The target is large ribosomal subunit protein uL24 from Cupriavidus taiwanensis.

Target sequence: MNKIRKGDEVIVLTGKDKGKRGTVQAVLGDKVAVQGVNIAKKHARPNPMLGTTGGVVDKVMPLHISNVALVDANGKPSRVGIKVEDGKRVRVLKTTGAVVAA

Starting binder sequence: GELAEMLAEEFVYNTYLEIFKGGSEKDVERAFEKWYKVYGKDEIREFKEALERVAMEFLIIQTPKLSDDELEEFAERFLKIVDKLYKEYQ

The predicted pose of the binder on its target:
């Protein structure tokens, strides 16, 4: 079970964007894309194969999962634990004990 | 660079076709082979970084078009294909 998933609210722990929060847009292995975080402006060429239109665009650049943490109800970064609830494994925030939506 | 990104785009798109649309594994391998012919193994970090960026962008673009299960399948299979090809071209 992945500890960080698409749709999670995370906060950046290190780097130029430290302290910024955003929603995880995609996960690829140990990398994540977080909305509004690690943005680079690029002059992109159109690529109909990928559905891109080109021009000067903002691109979300990947972050390593070690550089983000889920955000608890108090706005604090939290580690993620796994517990069994009704025979299913669920993610829980270690700071509050709250269950994270699947 | 621009060439690295273009080769990564070809690789990612052909991988999508192979997984979901009946595309050929040969087309995926051909995209990787084009990188190898131009750069050899000396620029492996740049290609890996380009592949990750392009694949991540593809996942974001495809979110409204593919189910969460399909997006996860693409991510898992993409990484396996990349690992396999890197081992074959070492």
């Amino acid at each position: 079970m992945n500890k960080i998933r698409k749709g999670d609210e995370v906060i950046v722990l290190t780097g130029k964007d430290k302290g910024k929060r955003g929603t995880v847009q995609a996960v690829l292995g140990d990398k994540v894309a977080v909305q509004g975080v690690n943005i680079a402006k690029k002059h992109a060429r159109p690529n109909p194969m990928l559905g891109t239109t080109g021009g000067v665009v903002d691109k979300v650049m990947p972050l390593h999962i070690s550089n983000v943490a889920l955000v608890d109800a108090n706005g604090k970064p939290s580690r993620v634990g796994i517990k069994v609830e009704d025979g299913k494994r669920v993610r829980v925030l270690k700071t509050t004990g709250a269950v994270v939506a699947a | 660079g621009e060439l690295a990104e273009m080769l990564a785009e070809e690789f990612v798109y052909n991988t999508y076709l192979e997984i979901f649309k009946g595309g050929s594994e040969k087309d995926v391998e051909r995209a990787f082979e084009k990188w190898y012919k131009v750069y050899g193994k000396d620029e492996i970090r740049e290609f890996k970084e380009a592949l990750e960026r392009v694949a991540m962008e593809f996942l974001i673009i495809q979110t409204p078009k593919l189910s969460d299960d399909e997006l996860e399948e693409f991510a898992e299979r993409f990484l396996k294909i990349v690992d396999k090809l890197y081992k074959e071209y070492q």

Every structure and binding outcome here is a computational prediction, and none comes from an experiment.

The first variant, Arg53Glu in the binder's third helix, is predicted to improve binding. Arginine lies against the target's Met61 and Pro62, but also puts a positive charge near the target's Lys42. Glutamate keeps the Met61 contact and removes that repulsion, which probably outweighs a new approach between binder Glu52 and the similarly charged target Asp30. This variant becomes the parent sequence.

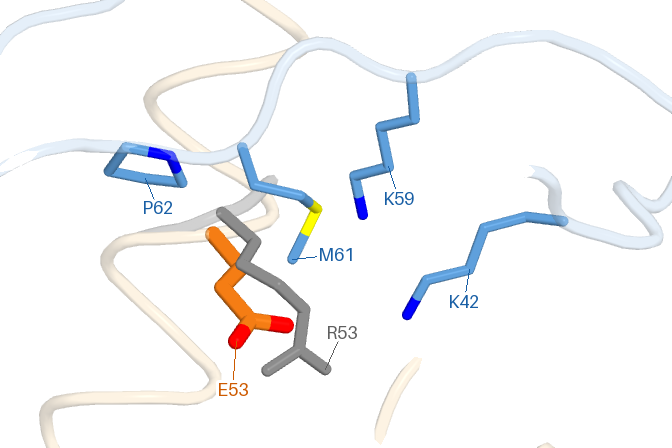
Arg53Glu, with the old side chain in gray, the new one in orange and target residues Lys42, Lys59, Met61 and Pro62 in blue. Only one of the repeated predictions is pictured each time, with dashes for its possible hydrogen bonds; the discussion ignores those that don't recur across predictions.

Met56Glu, on the same helix, is strongly disfavored by the calculation. Methionine covers a largely hydrophobic target patch made of Ala26, Leu28, Lys31, Val32, Ala33 and Pro62. With glutamate, no reliable binding arrangement emerges, plausibly because burying a carboxylate there means stripping away its water. Methionine stays.

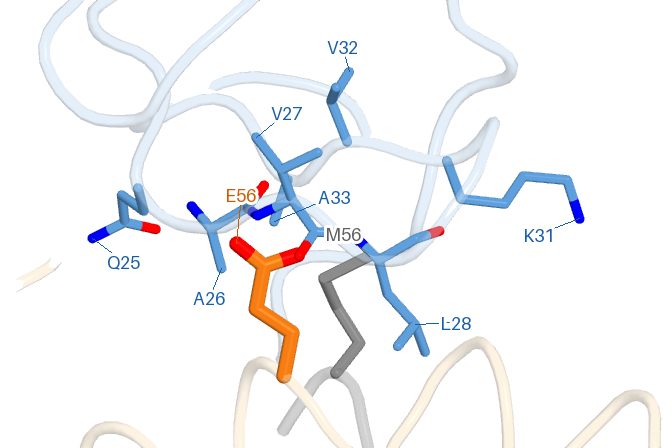
Met56Glu laid onto the earlier design's pose, near target Ala26, Leu28, Val32 and Ala33.

Glu2Tyr, in the first helix, leaves predicted binding about the same. Glutamate only grazes the target's Arg45, while tyrosine rests against it. The added contact brings no net benefit, and the edit is dropped.

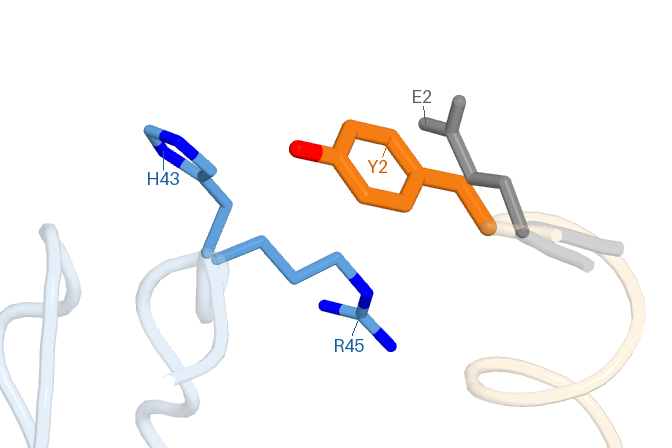
Glu2Tyr beside target His43 and Arg45.

Met56Ile gives a predicted gain. Isoleucine keeps the target's Ala26, Leu28 and Pro62 while giving up Lys31, Val32 and Ala33. A compact, branched side chain has less flexibility to lose on binding, which may matter more than methionine's reach. Ile56 joins Glu53 in the parent sequence.

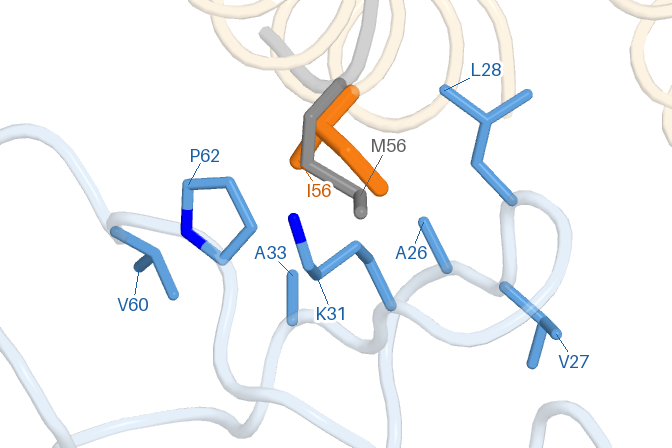
Met56Ile among target Ala26, Leu28, Ala33 and Pro62.

Leu59Lys is predicted to impair binding. Leucine sits against the target's Ala26, whereas lysine makes a hydrogen bond to the backbone of target Val27. That bond seems a poor trade for losing nonpolar contact and bringing a charge to the hydrophobic patch, so leucine remains.

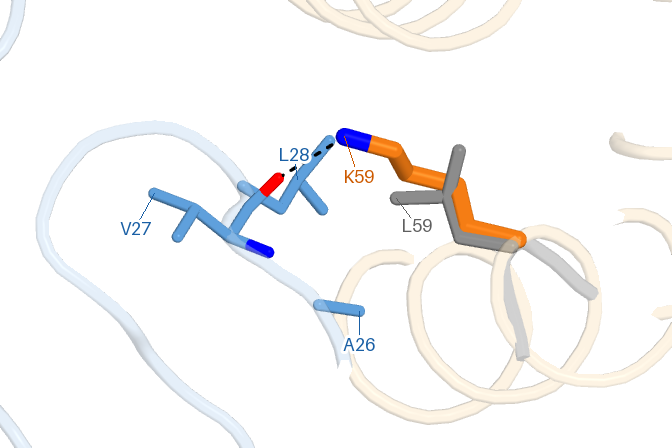
Leu59Lys next to target Ala26, Val27 and Leu28.

With Ile61Arg, the calculation shows little change. Both side chains merely brush the target's Leu50 and Thr52, suggesting that this position is peripheral enough to tolerate a charge. The parent sequence is unchanged.

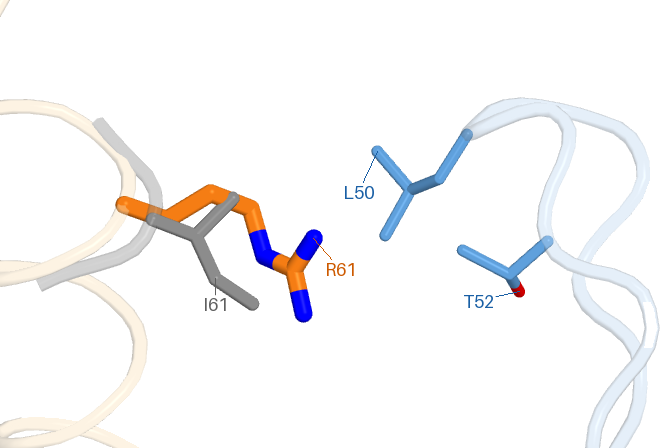
Ile61Arg near target Leu50 and Thr52.

Ile60Val brings a predicted loss and is discarded. Both residues touch the target's Gln25, so the contacts alone do not explain the result. Valine is one carbon smaller and may fill the space less snugly.

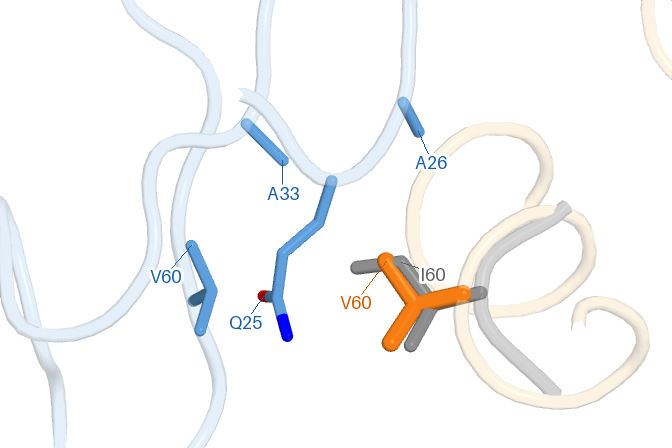
Ile60Val with target Gln25, Ala26, Ala33 and Val60.

Glu5Lys and Asp68His together produce a large predicted loss. In the parent sequence, Glu5 forms a salt bridge with target Lys59, and Asp68, on the fourth helix, forms one with target Lys6. The variant removes both acids, reversing one charge, and cannot be placed on the target with confidence. The blame cannot be divided between the edits, and neither is kept.

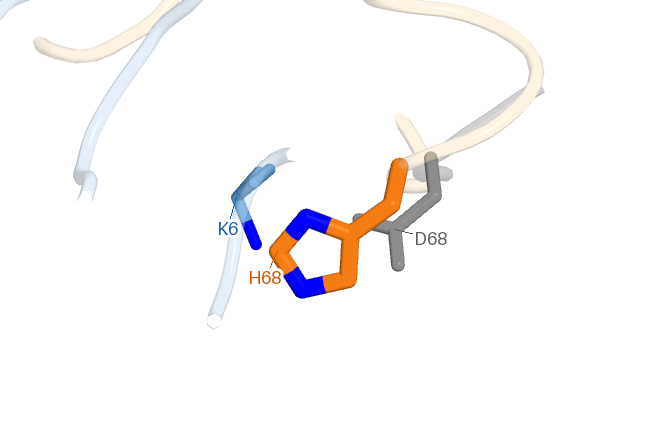
Asp68His laid onto the earlier design's pose, beside target Lys6.

Pairing Tyr13Ala with Glu72Arg is also predicted to impair binding severely, and the pair is rejected. Tyr13 lies against Met49 in a target loop, and Glu72 is just within reach of target Arg5. The variant yields no dependable model of the complex. Lost hydrophobic cover, a new positive charge near an arginine, or both could be responsible.

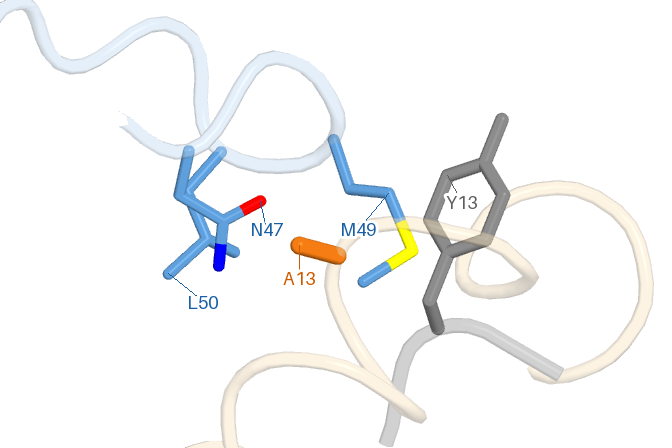
Tyr13Ala laid onto the earlier design's pose, near target Asn47, Met49 and Leu50.

The calculation disfavors Leu71Trp. Leucine leans on the target's Lys6, and tryptophan extends to Ala26 and Val27 as well. Meanwhile, binder Ile56 loses target Pro62 and binder Leu59 loses target Ala26. The large ring appears to make its contacts at the expense of its neighbors, so Leu71 stays.

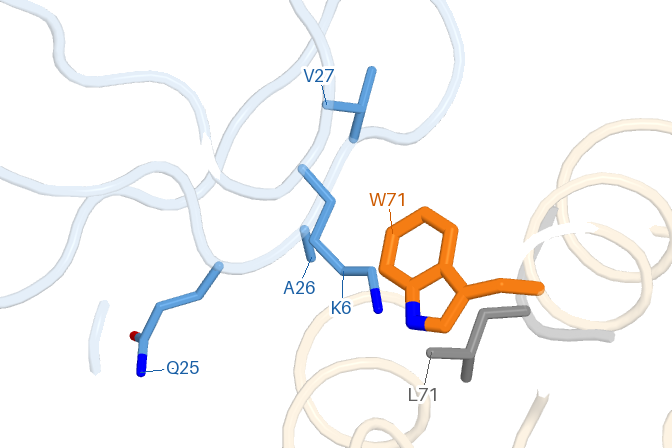
Leu71Trp against target Lys6, Ala26 and Val27.

For Glu52Tyr, the result is a large predicted loss. Glutamate both touches the target's Leu28 and forms a salt bridge with its Lys31. Tyrosine cannot supply that negative charge, a likely reason why the variant finds no convincing placement. Glutamate is retained.

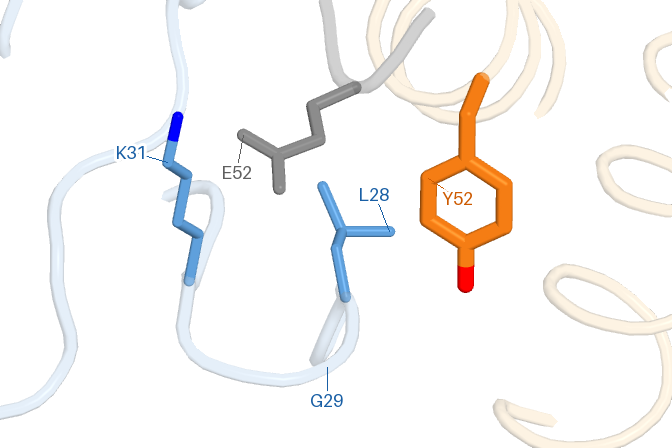
Glu52Tyr near target Leu28, Gly29 and Lys31.

Asp68Gln makes no appreciable difference to predicted binding and is not adopted. The salt bridge to target Lys6 disappears, but glutamine settles against target Arg5, and binder Asp69 forms a salt bridge with that arginine. The neighboring acid may compensate for the one removed.

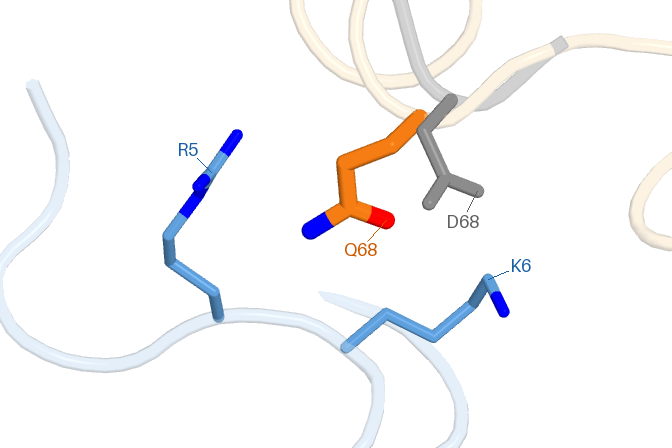
Asp68Gln beside target Arg5 and Lys6.

Combining Glu9Met with Phe78His is about neutral in the calculation. Methionine gives up glutamate's salt bridge to target Arg45 and hydrogen bond to target Asn47, but lies against Asn47 and Leu50. Histidine only skims the target's Leu28, which phenylalanine contacts fully, while binder Ile61 moves closer to target Leu50. The effects could be small or could cancel, and neither edit is carried forward.

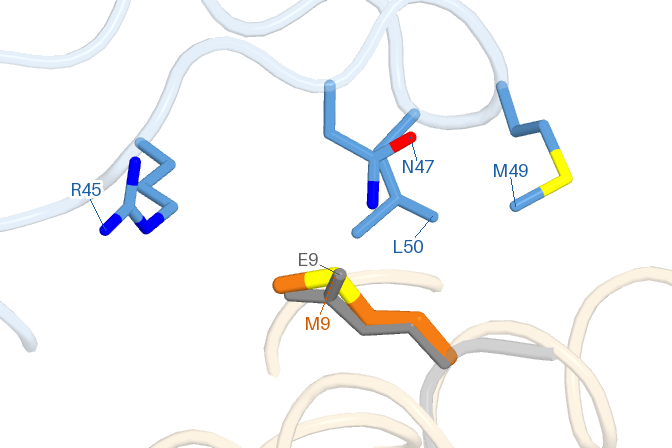
Glu9Met with target Arg45, Asn47, Met49 and Leu50.

Glu5Tyr with Ile56Leu likewise leaves the prediction roughly level. Tyrosine replaces the salt bridge to target Lys59 with a glancing contact. Leucine keeps isoleucine's target partners, Ala26, Leu28 and Pro62, and adds Val27 and Val32. The Glu5 bridge therefore looks dispensable, at least in this combination. The parent sequence stays as it is.

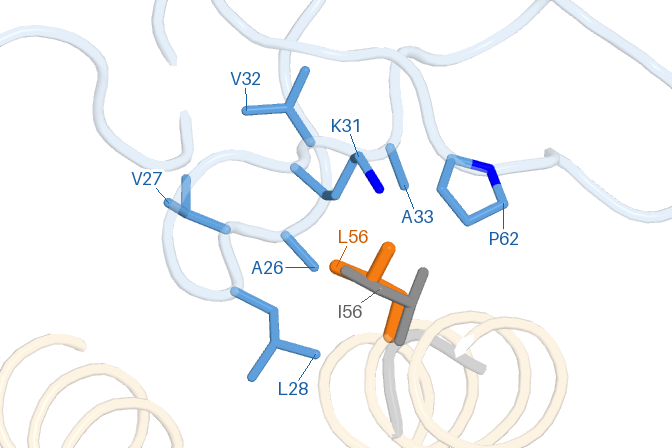
Ile56Leu among target Ala26, Val27, Leu28, Val32 and Pro62.

The variant carrying Glu52Arg and Asp68Asn is heavily disfavored by the calculation. It removes the acids paired with target Lys31 and Lys6, and no trustworthy complex is found. Since position 68 tolerates glutamine and position 52 does not tolerate tyrosine, Arg52 is the stronger suspect, though neither edit is tested alone. Both are dropped.

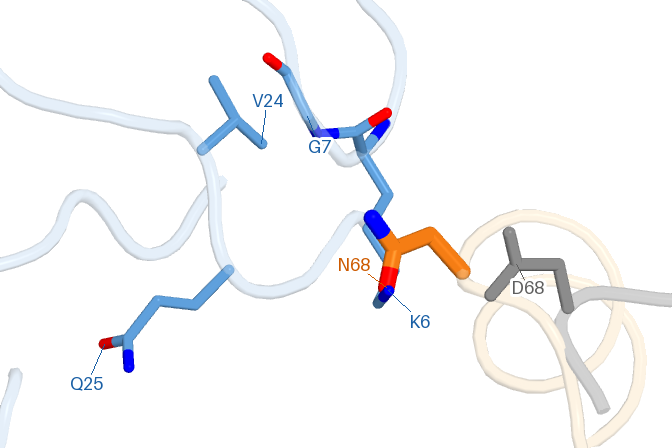
Asp68Asn laid onto the earlier design's pose, near target Lys6, Gly7, Val24 and Gln25.

Tyr13Ile together with Phe78Leu is favored by the calculation. Isoleucine keeps tyrosine's contact with target Met49 and adds Leu50, while Leu78 largely withdraws from target Leu28. Elsewhere, binder Ala55, Ile56 and Ile61 gain contact with target Leu28, Ala33 and Leu50, respectively. Replacing the rings with smaller aliphatic side chains may let the helices seat more closely, but the credit belongs to the pair. Both edits enter the parent sequence.

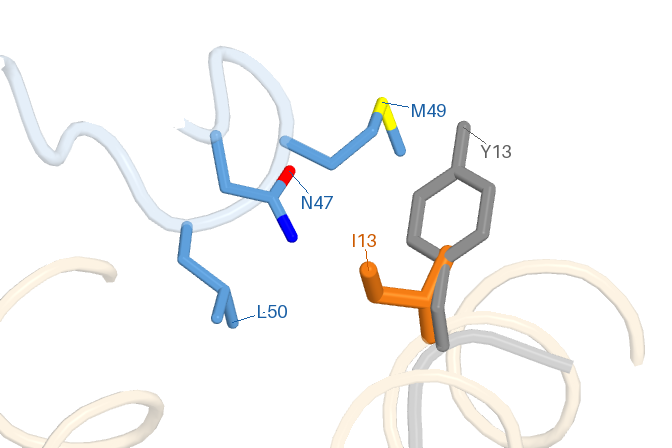
Tyr13Ile beside target Asn47, Met49 and Leu50.

Predicted binding holds about steady with Leu59Met. Methionine keeps the target's Ala26 and reaches Leu28, while binder Ile56 trades target Ala26 and Ala33 for Lys31, and binder Ala55 loses target Leu28. Another hydrophobic residue seems to redistribute the contacts without improving them, so leucine is kept.

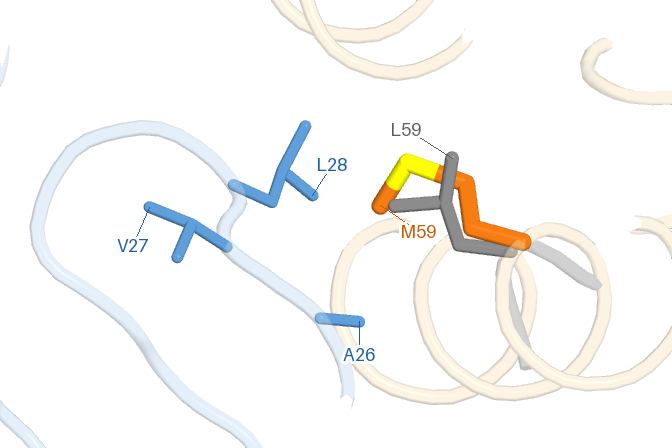
Leu59Met next to target Ala26, Val27 and Leu28.

Glu52Lys is predicted to impair binding sharply. On paper it looks attractive: lysine turns glutamate's repulsion with target Asp30 into a salt bridge, and binder Glu49 takes over the pairing with target Lys31. However, Lys52 now lies against that positive Lys31, and binder Glu9, Glu53 and Ala55 lose contact with target Leu50, Met61 and Leu28, respectively. As with tyrosine and arginine, the result suggests that the acid at position 52 is hard to replace, and it stays.

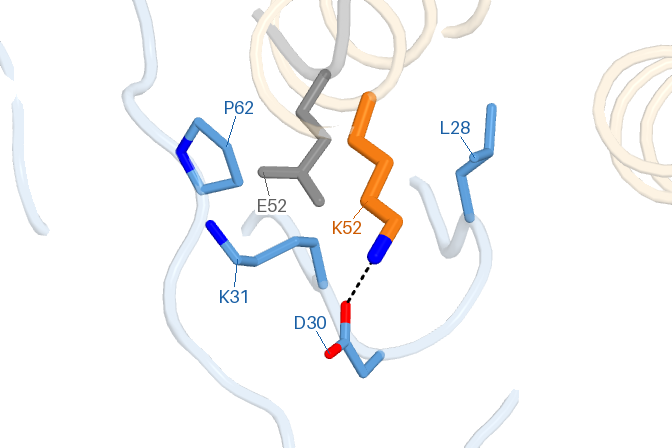
Glu52Lys among target Leu28, Asp30 and Lys31.

Ala55Met with Ile56Phe gives a large predicted loss. Methionine touches target Leu28, as alanine does, and phenylalanine adds target Val27, Lys31 and Val32 to isoleucine's contacts. Farther away, binder Glu9 loses its salt bridge to target Arg45, and binder Thr63 parts from target Lys6. The combined bulk may shift the whole binder, and neither edit is kept.

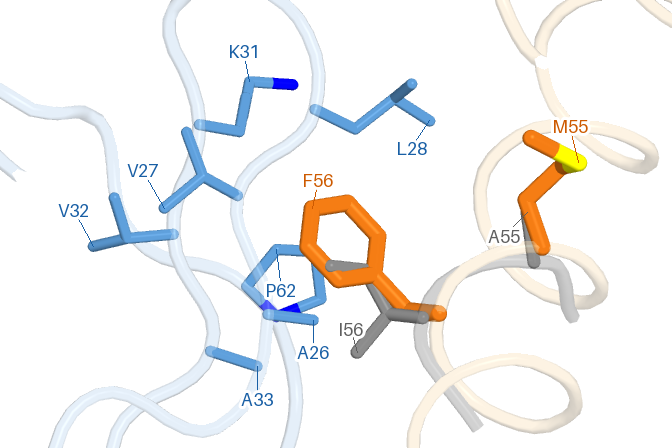
Ala55Met and Ile56Phe against target Ala26, Val27, Leu28, Lys31, Val32, Ala33 and Pro62.

The best design overall carries Tyr13Ile, Arg53Glu, Met56Ile and Phe78Leu. It is predicted to bind far better than the starting design, with a confidently modelled interface.

Final binder sequence: GELAEMLAEEFVINTYLEIFKGGSEKDVERAFEKWYKVYGKDEIREFKEALEEVAIEFLIIQTPKLSDDELEEFAERLLKIVDKLYKEYQ

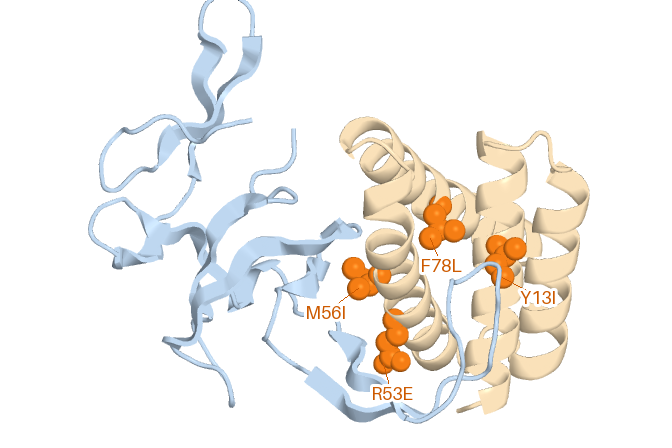
The final complex, with the target in pale blue, the binder in pale orange and the side chains that differ from the start as orange spheres.

The predictions favor a binder that covers this target's hydrophobic patches with medium-sized aliphatic side chains. Binder Ile56 is central, lying across target Ala26, Leu28, Ala33 and Pro62. Beside it, binder position 59 suits leucine or methionine, and position 60 prefers isoleucine to valine against target Gln25. At the target's Met49 and Leu50 loop, binder Ile13 is favored when introduced together with Leu78.

Around these patches, the calculations favor acids facing the target's basic residues. The clearest cases are binder Glu52, paired with target Lys31, and glutamate in place of arginine at binder position 53, near target Lys42. Binder Glu9, Glu57, Asp68 and Glu72 also form salt bridges, with target Arg45, Lys59, Lys6 and Arg5, although those from Glu9 and Asp68 can be lost in some variants without a net predicted cost.

The changes to avoid, on these predictions, are a charge at binder position 56 or 59, a positive residue at 52 or 53, and excess bulk at 71 or at 55 and 56 together. A larger side chain that touches more of the target is not necessarily favored, especially when contacts elsewhere are lost.